User: The target is large ribosomal subunit protein uL6 from Neisseria meningitidis serogroup C.

Target sequence: MSRVAKNPVTVPAGVEVKFGTEALVIKGKNGELSFPLHSDVAIEFNDGKLAFVANNSSKQANAMSGTARALVSNMVKGVSEGFEKRLQLIGVGYRAQAQGKILNLSLGFSHPIVYEMPEGVSVQTPSQTEIVLTGSDKQVVGQVAAEIRAFRAPEPYKGKGVRYVGEVVVMKEAKKK

Starting minibinder: GREDEIFARELIVETIGKLLNGELEDKNIFLFIGEEIEKNKPELSDEVKTAILWAVFDFVMAFLKWYKENQ

The predicted pose of the binder on its target:
């Protein structure tokens, strides 16, 4: 049994879990997600926790139980508190401003850059150089963050560009003054 | 310089006027300002154009916030 499968997923207050015939349905304040059931994995809900148990000793069942636990953990988090990606702008004169569902950007070009958020994603700019994206779907939030970063990916000399907060940008020269 | 400041003030007035008479939607403010700068001042450096863009945008957004709060 995988180590991940031994650690149950805590289901917080406000999140509902329903077992259907083919899917586990997880509903919270930020939306509803479904996880398809797999014959190699049993999912049990007791005392506010979801346990993931391999139905046999095969390597496939052990791997699937760990995968199911990880995916369902993300779903519970997504519908309850949401997912967040933070971006930062590195460069003189680079600036971002959220305007409702619109993100306005200057990234060293004279022309304006405007990005409209898809459904389910919210944007905030706590400062002129910080962008915070939130949503219940980890993939969508991640895709939006990647698209915004792609407007000007960090360059290897000074690290100028749009980067994820905490991203390590490999520099071609080690030096700075 | 002084000519750039006059242009920025004129663009502020134009942008607010269009917003108040319904010719410009809030979501299009940033694009509108950028397009007007490129149309009327194509010779300016990218740094100067960007400075004007944000100065005008910031003023317009502050005005809209004040206007909406004082309705």

Every structure and change in binding discussed here is computed rather than measured.

The first design changes the binder's D to E at position 26 and T to D at position 50. Is it a weaker or stronger partner for the target?

Reply: Weaker, the prediction suggests. The binder's D26 hydrogen-bonds through backbone to target Q99, and its T50 grazes target S106, F109 and S110. The variant has no reliable modelled placement. A charge at 50 may be costly to bury, but the two mutations aren't separated. The starting design remains the baseline.

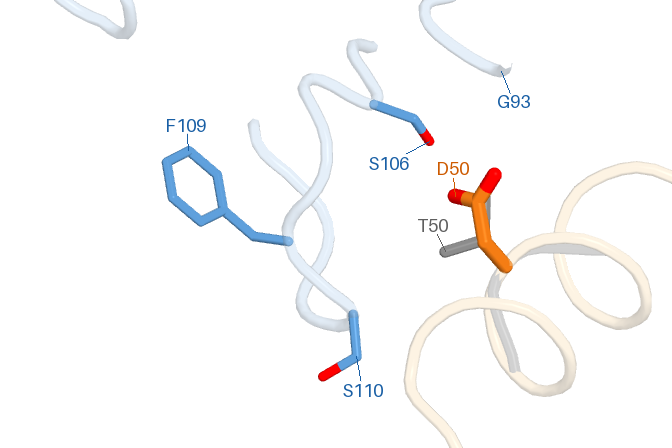
T to D at position 50, overlaid on the earlier pose near target S106, F109 and S110, with the old side chain gray, the new one orange and target residues blue. Here and below, any dashes link polar atoms that lie close in one sampled model; the description keeps to bonds found in a majority of the models.

User: Rate M to K at position 61 as positive, negative or null for affinity.

Reply: Negative, by prediction. The binder's M61, in helix 3, rests against target Q99, and with lysine the complex becomes uncertain. That spot may prefer an uncharged side chain.

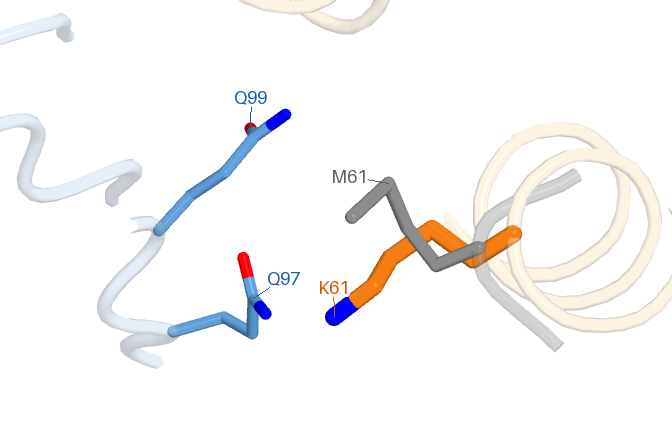
M to K at position 61, near target Q97 and Q99.

User: Does F to I at position 57 do anything to binding at all?

Reply: Yes, it is predicted to weaken it. The binder's F57 lies against target Q97, while the isoleucine design finds no dependable position. The shorter, branched side chain may not reach across.

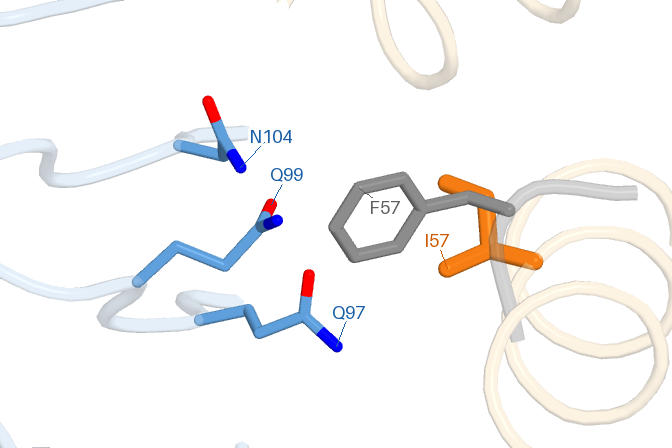
F to I at position 57, near target Q97, Q99 and N104.

User: Tell me if F to N at position 30, with T to N at position 50, compromises binding.

Reply: Yes, predicted binding is compromised. The binder's F30, in helix 2, covers target N104, L105 and P112, whereas its T50 makes only glancing contact. The variant can't be placed with confidence. Losing the hydrophobic ring is a plausible cause, though either mutation could contribute.

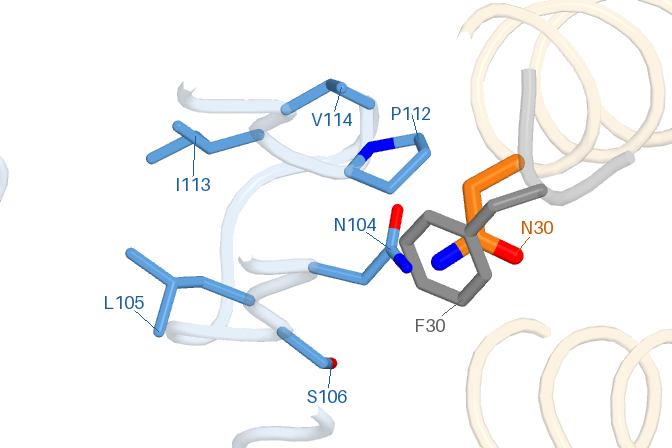
F to N at position 30, near target N104, L105 and P112.

User: Does G to F at position 34 make a weaker or stronger partner?

Reply: Much stronger, it appears from the prediction. The binder's G34 hardly reaches target P112, but phenylalanine settles against both H111 and P112 in that loop. The ring probably fills empty space, and replacing glycine may also steady helix 2. Although the binder's F30 loses contact with target L105, this becomes the baseline.

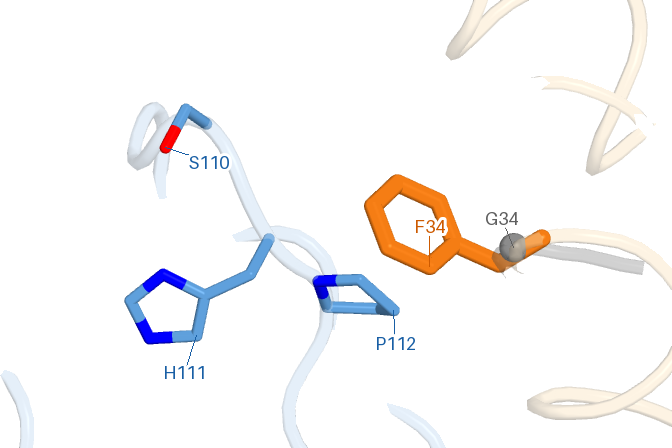
G to F at position 34, near target S110, H111 and P112.

User: How would you rate D to S at position 26 together with L to K at position 31?

Reply: Negative for predicted affinity. The binder's S26 keeps the backbone hydrogen bond to target Q99. However, its L31 leans on target V114, and lysine makes no lasting contact; its D46 also comes off target S110. The lost hydrophobic pairing is the likelier cause, though it isn't isolated.

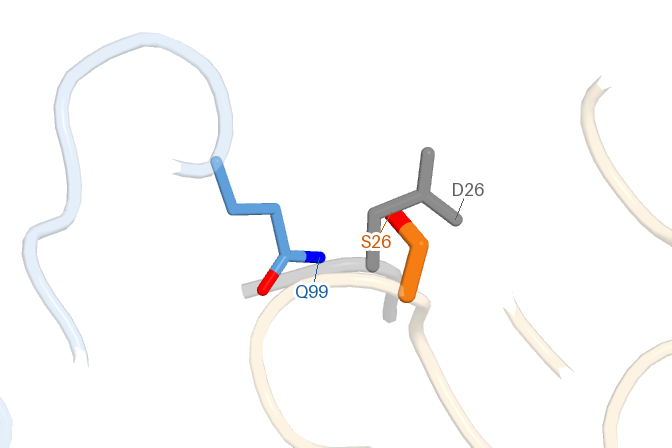
D to S at position 26, near target Q99.

User: Does F to W at position 57 affect binding?

Reply: Yes, it weakens modelled binding. In the current baseline the binder's F57 touches target Q97 and Q99, and tryptophan touches the same pair. The contacts don't explain the drop.

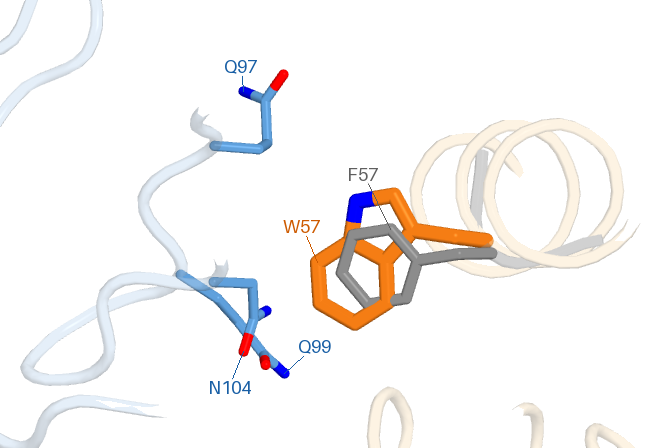
F to W at position 57, near target Q97, Q99 and N104.

User: Tell me whether D to A at position 58 compromises binding.

Reply: Yes, severely, according to the prediction. The binder's D58 forms a salt bridge with target R95, while alanine has no steady partner. A new contact between binder W54 and target A96 doesn't compensate, which suggests the charge pair is an anchor.

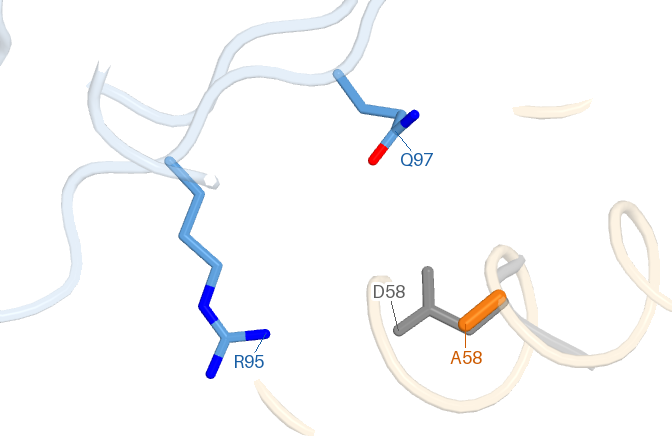
D to A at position 58, near target R95 and Q97.

User: With F to M at position 30 and F to Q at position 57, is the binder weaker or stronger?

Reply: Stronger, as modelled. The binder's M30 keeps the ring's contacts with target N104 and P112 and adds V114. Its Q57 hydrogen-bonds to target Q97 and Q99, where phenylalanine only rested; an amide suits those glutamines because it both donates and accepts hydrogen bonds.

Elsewhere, binder K27 meets target I102, binder F34 reaches target S110, and binder D58 gains a hydrogen bond to target Q97. Neither mutation can take sole credit, and both enter the baseline.

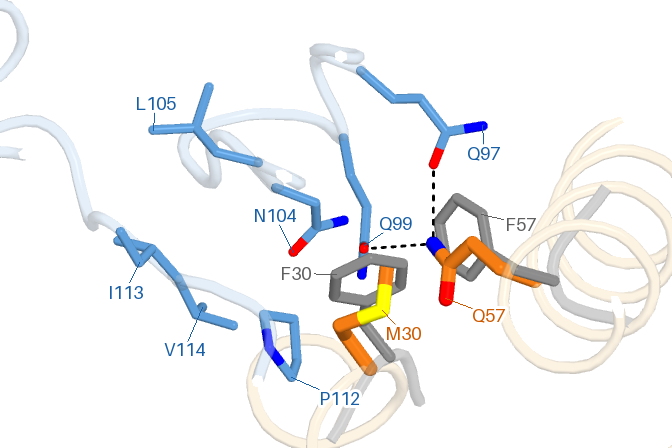
F to M at position 30 and F to Q at position 57, near target Q97, Q99, N104, P112 and V114.

User: Rate M to N at position 30 plus D to E at position 58.

Reply: Strongly negative in the prediction, with no trustworthy arrangement of the complex. Asparagine is short and polar for the binder M30 site against target N104, P112 and V114. Glutamate keeps the charge of binder D58, but its extra length may misalign the bonds to target R95 and Q97. Either could be responsible.

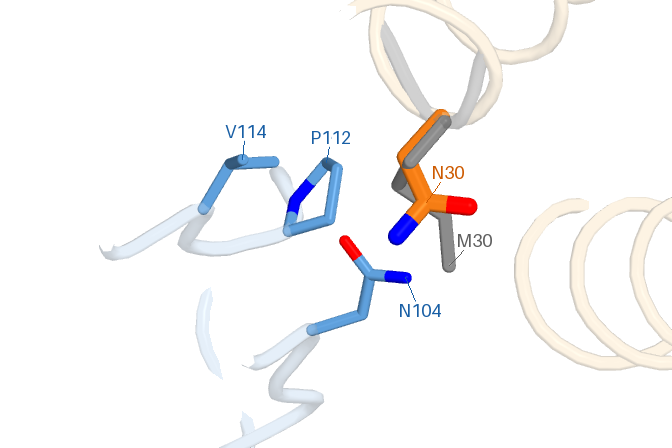
M to N at position 30, overlaid on the earlier pose near target N104, P112 and V114.

User: Does I to V at position 29 do anything at all?

Reply: Yes, it greatly weakens predicted binding. Both side chains only brush target Q99, so the contacts offer no explanation. Isoleucine might support the binder's own fold, but that is a guess.

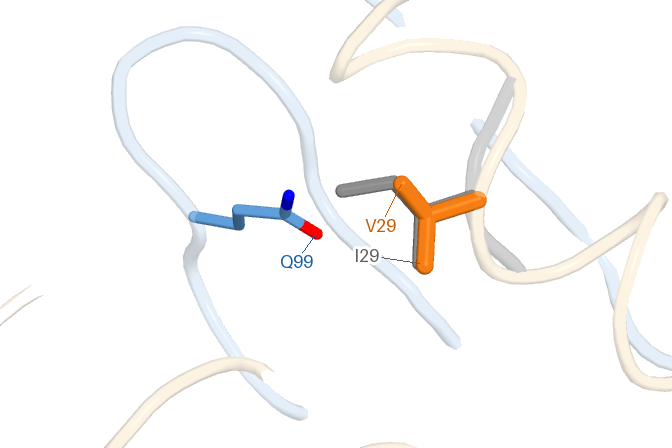
I to V at position 29, near target Q99.

User: Tell me if D to T at position 58 compromises binding.

Reply: Yes, expected binding falls sharply, and the binder's placement becomes doubtful. Threonine can hydrogen-bond, but it cannot replace the salt bridge from binder D58 to target R95. Taken with alanine, this points to a need for the negative charge.

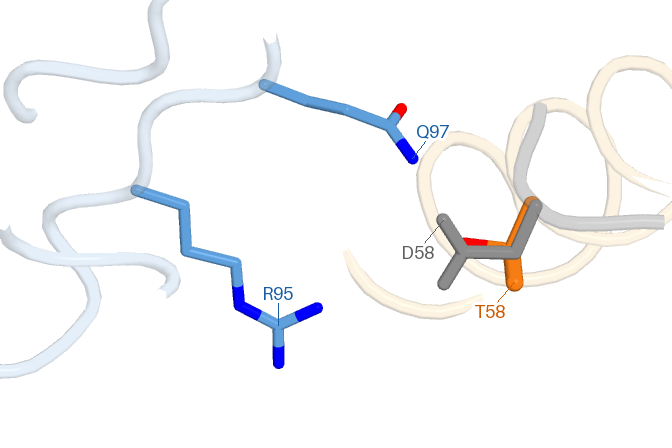
D to T at position 58, near target R95 and Q97.

User: Is the design with M to L at position 30 a weaker or stronger partner?

Reply: Weaker, the modelling indicates. Leucine meets the same target residues, N104, P112 and V114, but the binder's F34 loses target S110. Unbranched methionine may fit this surface more easily.

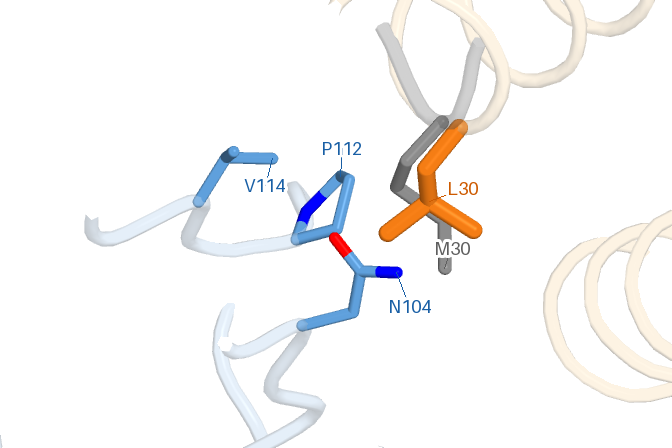
M to L at position 30, near target N104, P112 and V114.

User: Is K to F at position 27, with W to Y at position 54, positive, negative or null?

Reply: Very negative for computed affinity. The binder's K27 touches target I102, while F27 has no stable contact. Its W54 spans target R95, Q97, N104 and S106, hydrogen-bonding to the last. The variant sits differently, with Y54 touching and hydrogen-bonding to target E155 instead. Tryptophan's broad ring may hold the original arrangement, though both mutations could matter.

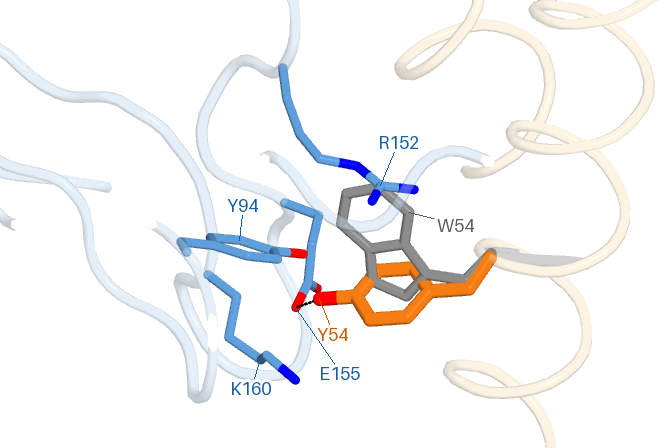
W to Y at position 54, with the old binder overlaid on the new pose near target Y94, R152, E155 and K160.

User: Do D to M at position 46 and L to F at position 53 change binding?

Reply: Yes, together they are predicted to weaken it greatly. In the baseline, binder D46 touches target S110 and binder L53 touches target P112; the variant has no convincing placement. A rigid ring might crowd the proline, but the effects can't be separated.

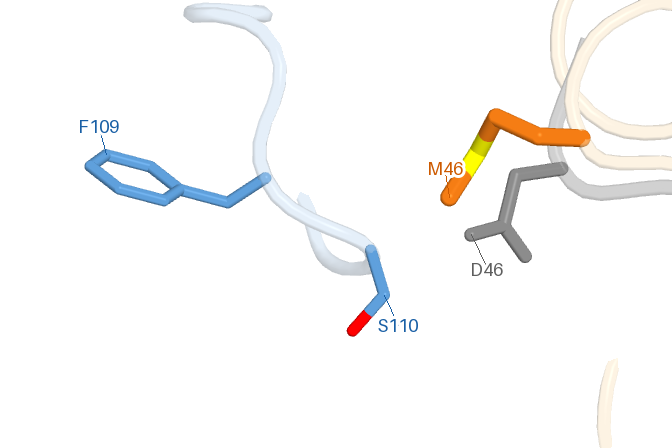
D to M at position 46, overlaid on the earlier pose near target F109 and S110.

User: Tell me if L to M at position 53 compromises binding.

Reply: It doesn't; it strengthens predicted binding and joins the baseline. Both side chains sit against target P112, so no new contact accounts for the gain. Flexible methionine may follow the proline's shape more closely.

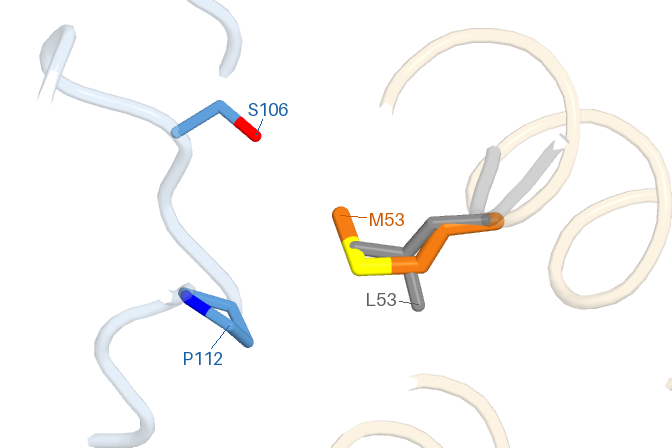
L to M at position 53, near target S106 and P112.

User: Does L to M at position 31 give a weaker or stronger partner?

Reply: Far weaker, going by the prediction. Methionine still meets target V114, and binder N28 now does too. But binder D26 loses its backbone bond to target Q99, binder K27 leaves target I102, and binder M30 leaves target V114. Leucine may keep helix 2 seated so that its neighbours can engage.

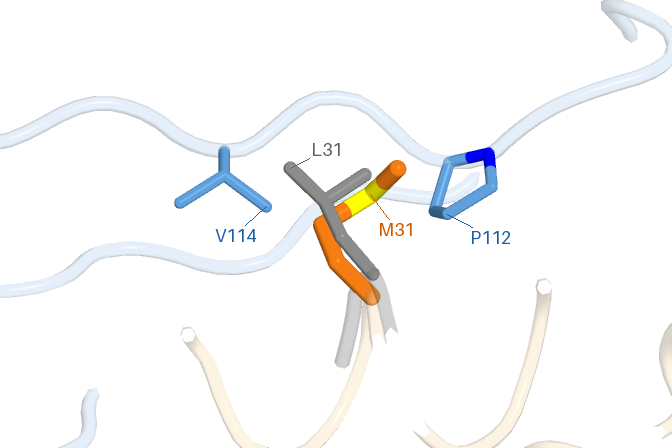
L to M at position 31, near target P112 and V114.

User: Rate D to E at position 26, on its own, for affinity.

Reply: Null, most likely, in the prediction, so the baseline keeps aspartate. The backbone hydrogen bond to target Q99 persists, as it does with serine. This hints that T to D at position 50 causes the first design's drop, although the backgrounds differ.

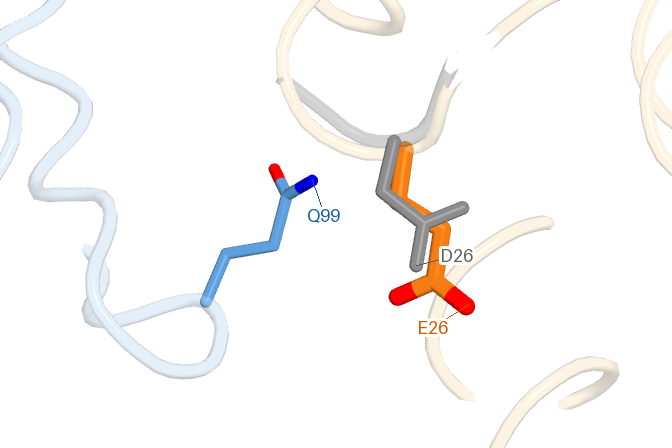
D to E at position 26, near target Q99.

User: Which design comes out best overall?

Reply: The one carrying F to M at position 30, G to F at position 34, L to M at position 53 and F to Q at position 57. It has a confidently modelled interface and far better predicted binding than the start.

Final sequence: GREDEIFARELIVETIGKLLNGELEDKNIMLFIFEEIEKNKPELSDEVKTAIMWAVQDFVMAFLKWYKENQ

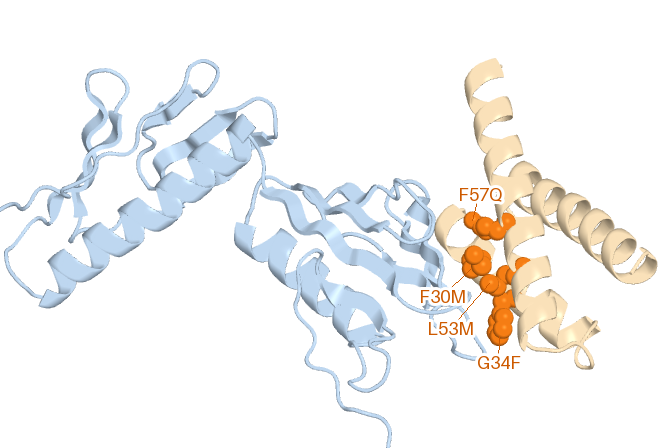
The whole final complex, with the target pale blue, the binder pale orange and side chains that differ from the start as orange spheres.

User: What does this target want from a binder?

Reply: The predictions favor hydrophobic cover over the target's S110 to P112 loop and nearby V114: an aromatic ring at binder position 34, methionine at 30 and 53, and leucine at 31. Along the target's strands they favor polar partners, with aspartate at binder position 58 for target R95 and glutamine at 57 for target Q97 and Q99, although that glutamine appears only alongside methionine at 30.

They also support keeping the binder's W54 across the strands, M61 against target Q99, and I29 despite its slight contact. Binder position 26 tolerates either acidic residue.

They disfavor removing the charge at binder position 58, lysine at 61, and isoleucine or tryptophan at 57. Less certainly, since the evidence comes from paired mutations, they argue against polar side chains at 30 and 31 and against replacing T50. Even conservative hydrophobic swaps need checking individually: leucine to methionine improves predicted binding at 53 and sharply reduces it at 31.